The starting design is a 125-residue nanobody (VHH) modelled against a tetratricopeptide repeat protein from Candidatus Peregrinibacteria. No binder described here has been made or assayed, so all structures and binding effects are computed. Numbering is sequential along each chain and follows no antibody scheme.

Target sequence: MMAERAPQDVSATDVEIECLQEHLRAVYGDSERGGPVLARLGDALCQAGRLQEALGRYEAAAGHLRTTNQMHEHDDVLRRISEVRELLRKRQSTPGQTIEEGAE

Starting design: EVQLLESGGGLVQPGGSLRLSCAASGRTSRILLMGWFRQAPGKGREFVATITKSRGSAYYGDSVKGRFTISRDNSKNTAYLQMNSLRAEDTAVYYCAAPTRYYYPVEEPESYDYWGQGTQVTVSS

Modelled complex:
Amino acid sequence: MMAERAPQDVSATDVEIECLQEHLRAVYGDSERGGPVLARLGDALCQAGRLQEALGRYEAAAGHLRTTNQMHEHDDVLRRISEVRELLRKRQSTPGQTIEEGAE
Amino acid sequence: EVQLLESGGGLVQPGGSLRLSCAASGRTSRILLMGWFRQAPGKGREFVATITKSRGSAYYGDSVKGRFTISRDNSKNTAYLQMNSLRAEDTAVYYCAAPTRYYYPVEEPESYDYWGQGTQVTVSS
């Protein structure tokens, strides 16, 4: 397409998430590169308040980092998993049962 | 391996407009976004705007939001910065930048690996 795309105003974190998602696709099948990218995507999703998505990315990162023996990063990701699970528990305890789900 | 070339700078009156271009060449498949920074005399580099390659998502610095628009043409590997309602405070050298790392704060110059040589924008009567 030769036409310019109309820009969408987004947050800095939304730009980072989009770029990390593209990077993750580019390293598909490479567990050694994929683990760290997944961990960073988890971080950006946390910053955006997308905690359930962040947890999934961290859990995938932990698997890759363990398999490729990247244990410093693996231990860091396990701590982040614990932190996100606690935040999710607090959110689910809020009266009104408003649970933020999924990507956006 | 990536080169960025800015163009479109110049002298303009307050309230005027300019359109900057940044053409990327070389191994551009690694470029996930392109951004603009500016540096006024005696100051550090200030984030202006960034736009993603895949969806065209744009993020702006507070000082330019509402006046500047970033856009891109992927067929030409070129990003554009439309600058409207220019003020004296917008006088600076404008730099195009692109990162290759997979995680970075987009507002920080240290996140960007490739830089153009800059183009001067002067807003003066």
């Amino acid at each position: 397409m030769m036409a310019e795309r109309a820009p969408q105003d987004v947050s800095a974190t939304d730009v980072e998430i989009e770029c990390l998602q593209e990077h993750l696709r580019a390293v598909y099948g490479d567990s050694e590169r994929g683990g760290p990218v997944l961990a960073r995507l988890g971080d950006a999703l946390c910053q955006a308040g997308r905690l359930q998505e962040a947890l999934g990315r961290y859990e995938a990162a932990a698997g890759h980092l363990r398999t490729t023996n990247q244990m410093h990063e693996h231990d860091d990701v396990l701590r982040r998993i614990s932190e996100v699970r606690e935040l999710l528990r607090k959110r689910q305890s809020t009266p009104g049962q408003t649970i933020e789900e999924g990507a956006e | 391996e990536v080169q960025l070339l800015e163009s479109g700078g110049g002298l303009v009156q307050p309230g005027g407009s300019l359109r900057l271009s940044c053409a990327a060449s070389g191994r551009t498949s690694r470029i996930l976004l392109m951004g603009w920074f500016r540096q006024a005399p005696g100051k550090g580099r200030e984030f202006v705007a960034t736009i993603t390659k895949s969806r065209g998502s744009a993020y702006y610095g507070d000082s330019v939001k509402g006046r500047f628009t970033i856009s891109r043409d992927n067929s030409k590997n070129t990003a554009y910065l439309q600058m409207n309602s220019l003020r004296a405070e917008d006088t600076a050298v404008y730099y195009c930048a692109a990162p290759t790392r997979y995680y970075y704060p987009v507002e920080e110059p240290e996140s960007y690996d490739y830089w153009g040589q800059g183009t001067q924008v002067t807003v003066s009567s």

The nanobody sits against the target helix that carries Val15, Glu18, Cys19 and Glu22. In CDR2, Thr52, Ser54, Arg55 and Ser57 hydrogen-bond to target Glu18, while the Ala58 backbone pairs with that of target Gln8 and Val10. In CDR1, Leu32 rests against target Glu22 and Leu33 against Cys19. CDR3 reaches target Ala12 and Glu16 through Val106, and Arg40 through Tyr102.

Predicted binding of the target improves after Pro105→Arg in CDR3. The proline only grazes target Glu16, the arginine only grazes Glu16 and Arg40, and binder Ser54 loses a backbone hydrogen bond to target Arg5. These contacts do not explain the gain, which may come from releasing the proline's constraint on the loop. The variant becomes the running best, and Arg105 is carried forward.

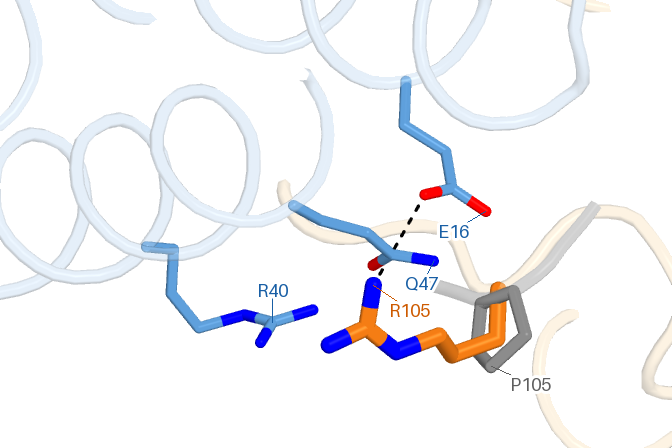
Pro105→Arg near target Glu16, Arg40 and Gln47, with the old side chain in gray, the new one in orange and target residues in blue. Throughout, dashed lines are the polar contacts of just the one model drawn; the text goes by what most predictions agree on, which may be fewer bonds.

After Leu33→Val in CDR1, the binder is expected to hold the target more loosely than the running best does. Leucine sits firmly against target Cys19, whereas valine makes only glancing contact with Cys19 and Val15. The shorter side chain probably cannot fill this nonpolar spot, and Leu33 stays.

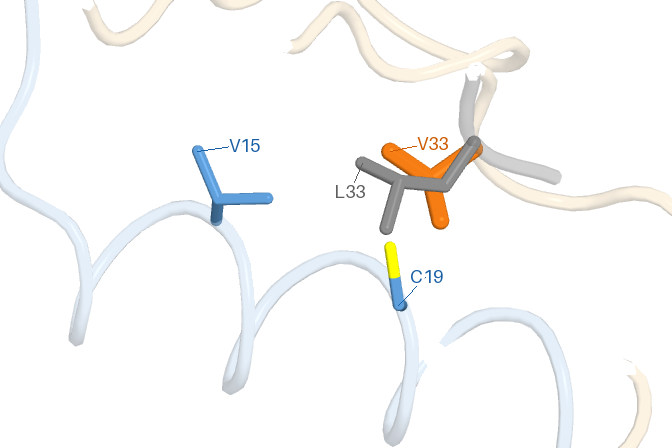
Leu33→Val beside target Val15 and Cys19.

Modelling suggests that, upon Tyr59→Arg in CDR2, the binder retains its affinity. Arginine keeps the tyrosine's contacts with target Ser11 and Ala12, and adds a salt bridge to Asp9 and a hydrogen bond to the Val10 backbone. Smaller contacts come and go elsewhere. The new polar bonds may do little more than repay the cost of displacing water, and the mutation is not kept.

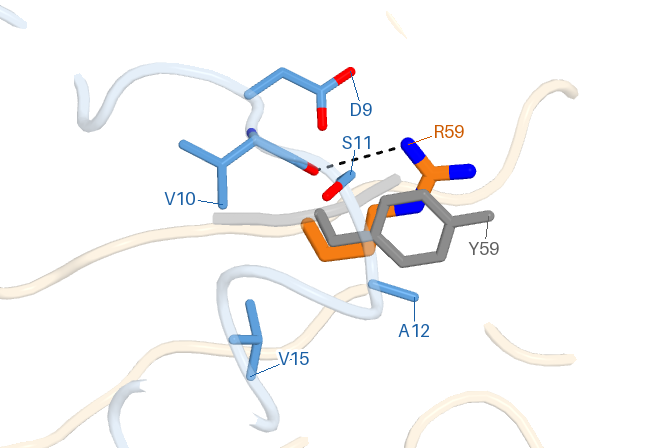
Tyr59→Arg with target Asp9, Val10, Ser11, Ala12 and Val15.

Computed binding deteriorates after Ser57→Trp in CDR2. Serine touches target Val10 and hydrogen-bonds to Glu18. Tryptophan spreads over Ala6, Pro7, Val10, Asp14 and Glu18 but gives up that bond, and binder Ala58 loses its backbone pairing with target Gln8 and Val10. The ring seems to wedge the two backbones apart, so Ser57 is retained.

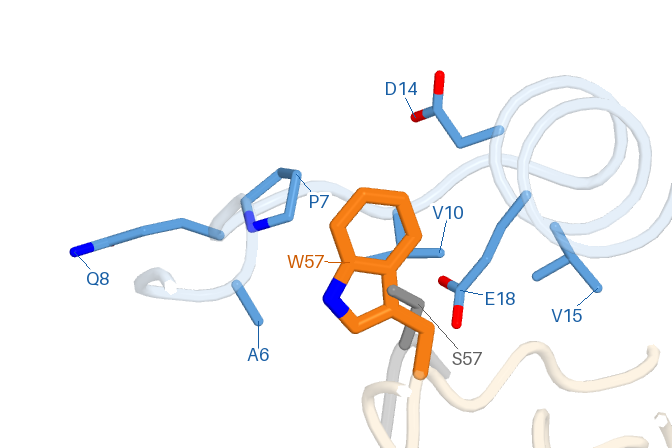
Ser57→Trp among target Ala6, Pro7, Gln8, Val10, Asp14, Val15 and Glu18.

With Leu32→Asp in CDR1, the binder is predicted to hold on about as tightly as the running best. Leucine lies against target Glu22 and His23, while aspartate leaves both and merely brushes Cys19. The leucine's contacts thus appear dispensable in this design, but the mutation gains nothing and is set aside.

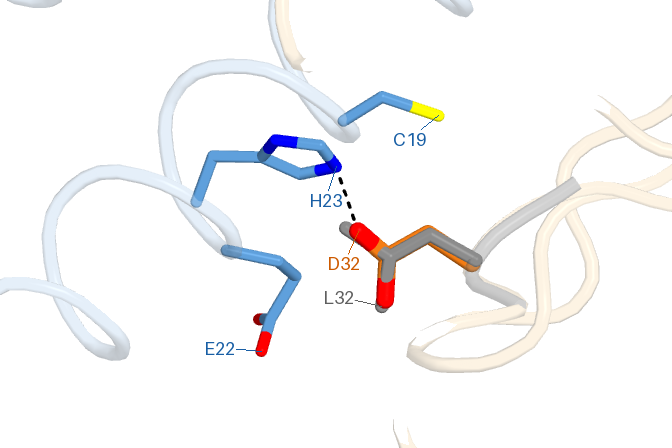
Leu32→Asp near target Cys19, Glu22 and His23.

The models indicate that affinity is preserved upon Ala58→Thr in CDR2. The backbone pairing with target Gln8 and Val10 survives, and threonine adds hydrogen bonds to the backbone of Gln8 and Asp9. This position likely contributes mainly through its own backbone, which either residue supplies. The running best keeps alanine.

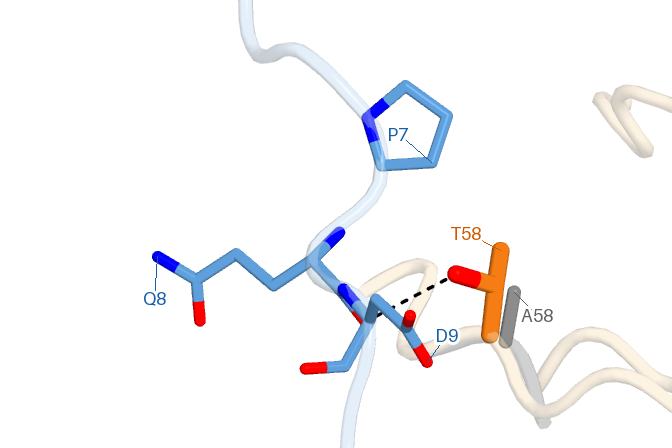
Ala58→Thr alongside target Pro7, Gln8 and Asp9.

Predicted binding remains comparable after Arg55→His in CDR2. Both residues lie against target Glu18 and bond to it through their backbone. Histidine adds a further hydrogen bond to Glu18 and a backbone bond to target Arg5. The shared backbone interaction seems to matter more than the side chain, and Arg55 remains.

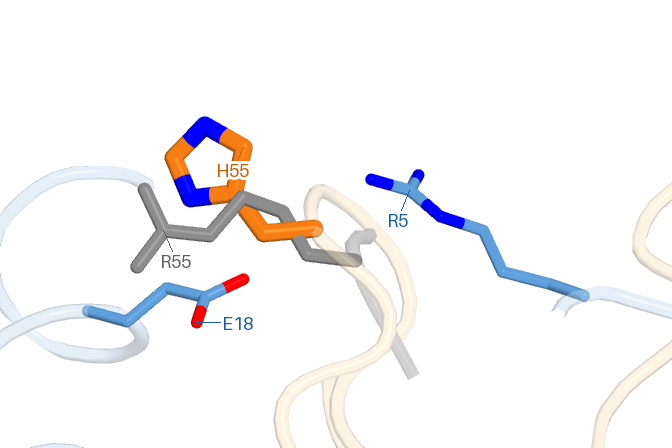
Arg55→His with target Arg5 and Glu18.

After Leu33→Arg, the modelled hold on the target is looser than that of the running best. Arginine still reaches target Cys19, and the binder framework gains polar contacts with target Glu4 and Arg5. However, binder Val106 loses both its packing and its backbone hydrogen bond with target Glu16. A long, charged side chain plausibly fits poorly here and disturbs CDR3, so leucine stays.

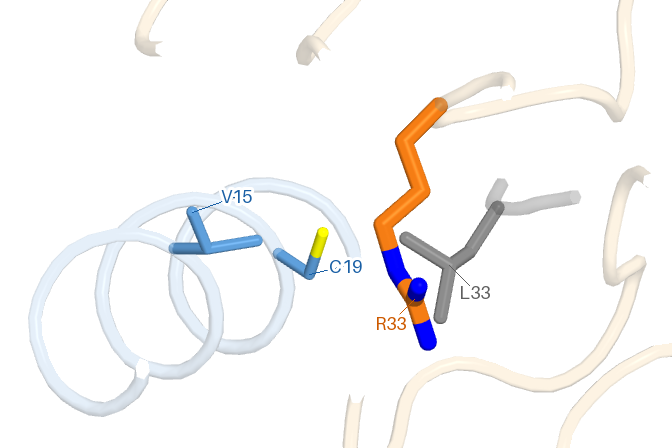
Leu33→Arg beside target Val15 and Cys19.

Modelling suggests that affinity holds steady upon Tyr104→Asp in CDR3. Tyrosine only skims target Glu16 and Arg40, whereas aspartate settles against Arg40 and forms a salt bridge. The charges are complementary, but solvent may screen the pair enough to cancel its benefit. Tyr104 is retained.

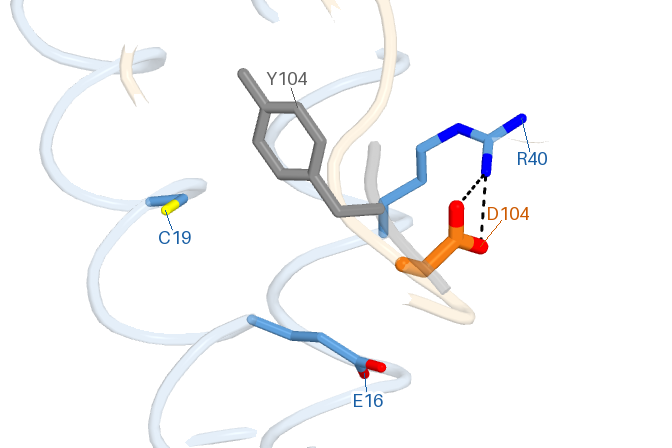
Tyr104→Asp near target Glu16, Cys19 and Arg40.

Binding is predicted to weaken after Thr50→Leu in CDR2. Both side chains contact target Val15, and nothing else at the interface changes, so the contacts leave the loss unexplained. The mutation is dropped.

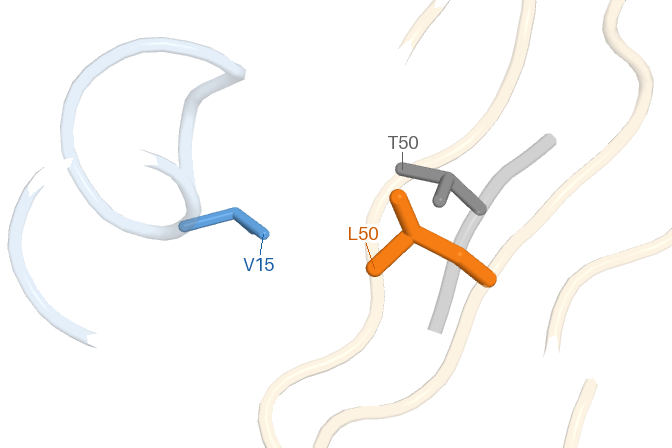
Thr50→Leu facing target Val15.

After Ser57→Ile, the binder is expected to grip the target less tightly than the running best does. Isoleucine touches target Val10 and Glu18 but has no hydroxyl to bond with the glutamate. As with tryptophan, binder Ala58 loses its backbone pairing with target Gln8 and Val10. The repeated pattern suggests that this position needs a small polar residue, and serine stays.

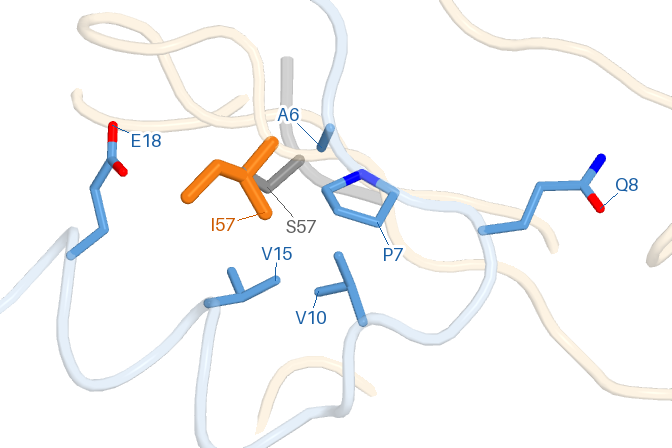
Ser57→Ile among target Ala6, Pro7, Gln8, Val10, Val15 and Glu18.

In the models, the binder loses affinity upon Thr50→Ile. Isoleucine keeps the contact with target Val15, and binder Tyr102 even gains one with target Leu20. Since leucine also fares worse, the position may lack room for a larger side chain or may depend on the threonine hydroxyl. Thr50 is kept.

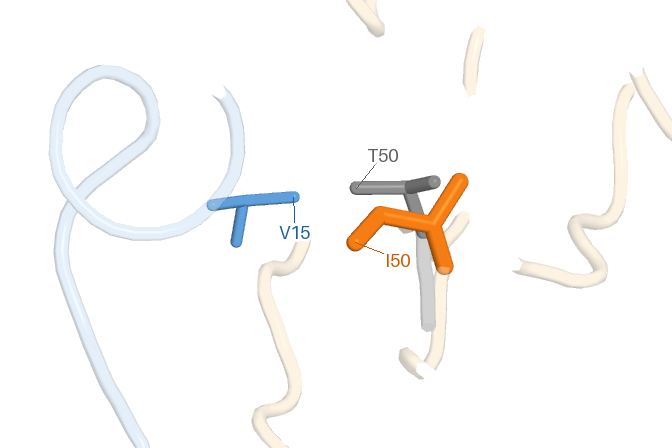
Thr50→Ile facing target Val15.

Computed binding improves after Tyr103→Gln in CDR3. The tyrosine makes only faint contact with target Leu20 and Arg40, whereas the glutamine's backbone hydrogen-bonds to Arg40. Next door, binder Tyr104 now lies against target Leu20 and His23 and hydrogen-bonds to His23, although binder Thr50 leaves target Val15. Removing an underused ring appears to let the loop seat itself better. This variant, with Gln103 and Arg105, becomes the running best.

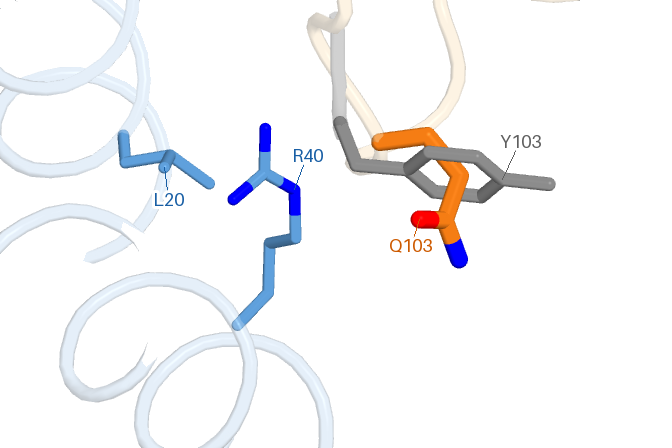
Tyr103→Gln near target Leu20 and Arg40.

After Arg105→Glu, the predicted hold on the target is looser than that of the new running best. Binder Arg105 lies against target Arg40 despite their like charges, and glutamate replaces this contact with a salt bridge. Binder Val106 gains contact with target Val15, but the backbone bonds from Gln103 to target Arg40 and from Val106 to target Glu16 disappear, as does the packing of Ser54 against target Glu22. The ion pair seems to come at the expense of the loop's fit, and arginine stays.

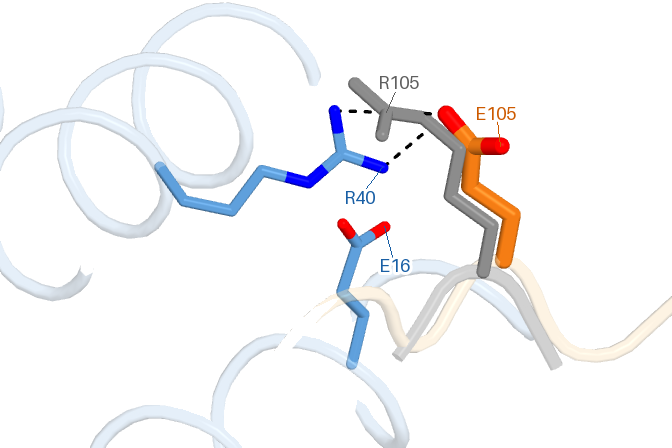
Arg105→Glu with target Glu16 and Arg40.

Modelling suggests that the binder keeps its affinity upon Tyr102→Gly in CDR3. The tyrosine covers target His23, Pro36, Val37 and Arg40, while glycine offers only a backbone hydrogen bond to Arg40. Binder Gln103 and Arg105 both disengage from Arg40, which also relieves the like-charge pairing, and Val106 gains contact with target Val15. These changes may offset one another. The running best retains Tyr102.

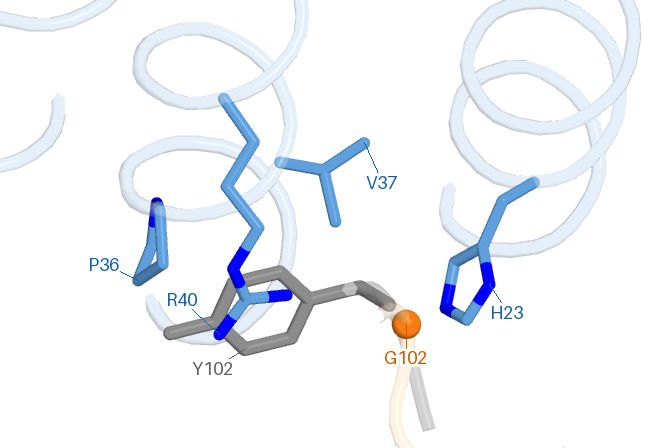
Tyr102→Gly with target His23, Pro36, Val37 and Arg40.

Predicted binding deteriorates sharply after Arg105→Gly. Glycine abandons target Arg40 and only brushes Glu16. Binder Tyr102 lifts away from target Pro36, Val37 and Arg40, although Val106 again reaches Val15. Because removing the Tyr102 ring is tolerated, its lost contacts are unlikely to be the whole cause. Arginine may support a loop shape that flexible glycine cannot hold, and it is kept.

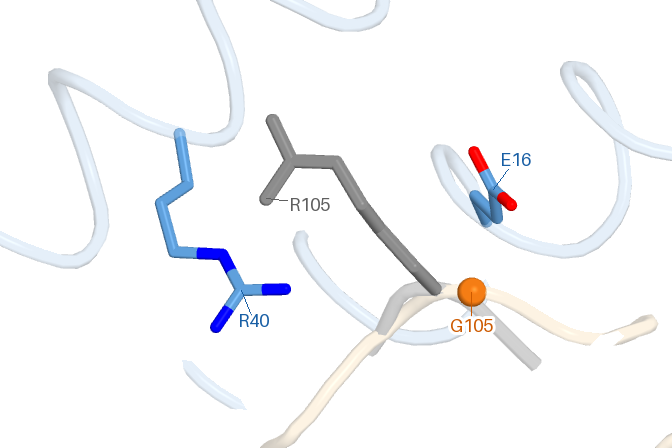
Arg105→Gly with target Glu16 and Arg40.

After Leu32→Val, the binder is computed to hold the target more loosely than the running best does. Valine keeps the contact with target Glu22 but trades His23 for Cys19. Binder Ser54 also loses its packing against target Glu22, and Tyr102 against His23. Aspartate is tolerated here in an earlier background, so valine's branching near the backbone may matter more than the loss of leucine. Leu32 stays.

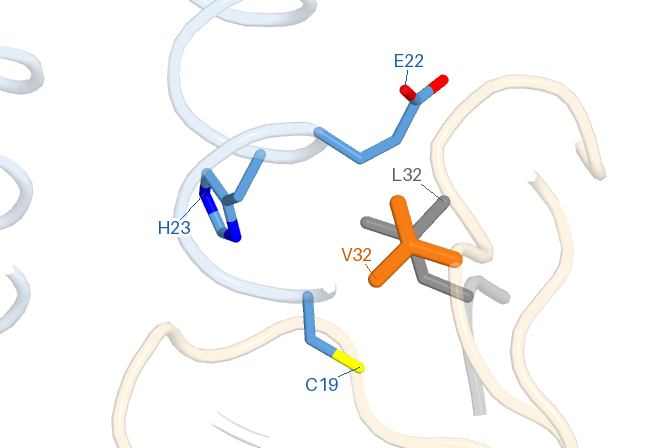
Leu32→Val near target Cys19, Glu22 and His23.

The best design overall carries Pro105→Arg and Tyr103→Gln. It is predicted to bind far better than the starting design, and its interface is modelled with confidence.

Final design: EVQLLESGGGLVQPGGSLRLSCAASGRTSRILLMGWFRQAPGKGREFVATITKSRGSAYYGDSVKGRFTISRDNSKNTAYLQMNSLRAEDTAVYYCAAPTRYQYRVEEPESYDYWGQGTQVTVSS

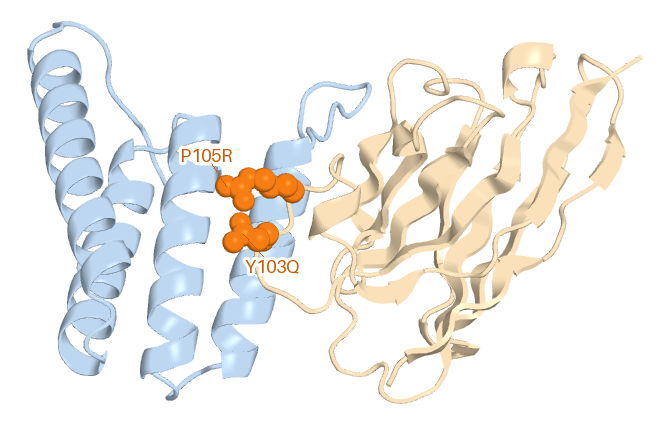
The whole final complex, with the target in pale blue, the binder in pale orange and the side chains that differ from the start as orange spheres.

For this target, the predictions favor a binder that surrounds Glu18 with hydrogen bonds, here from Thr52, Ser54, Ser57 and the Arg55 backbone. Binder position 57 should stay small and polar, and position 50 does better with threonine than with leucine or isoleucine. Target Cys19 is best met by a leucine at binder position 33, where valine and arginine both fall short. Binder positions 32, 55, 58, 59 and 102 each tolerate a substitution, though valine is unfavorable at 32.

In CDR3, the predictions favor glutamine at 103 and arginine at 105, both next to target Arg40. In that arrangement, binder Tyr104 covers target Cys19, Leu20 and His23, and Val106 lies against Ala12 and Glu16. Glutamate and especially glycine should be avoided at 105. Salt bridges added to target Asp9 or Arg40 bring no predicted gain, so the models favor preserving the fit and hydrogen bonds of the loops over adding charge or bulk.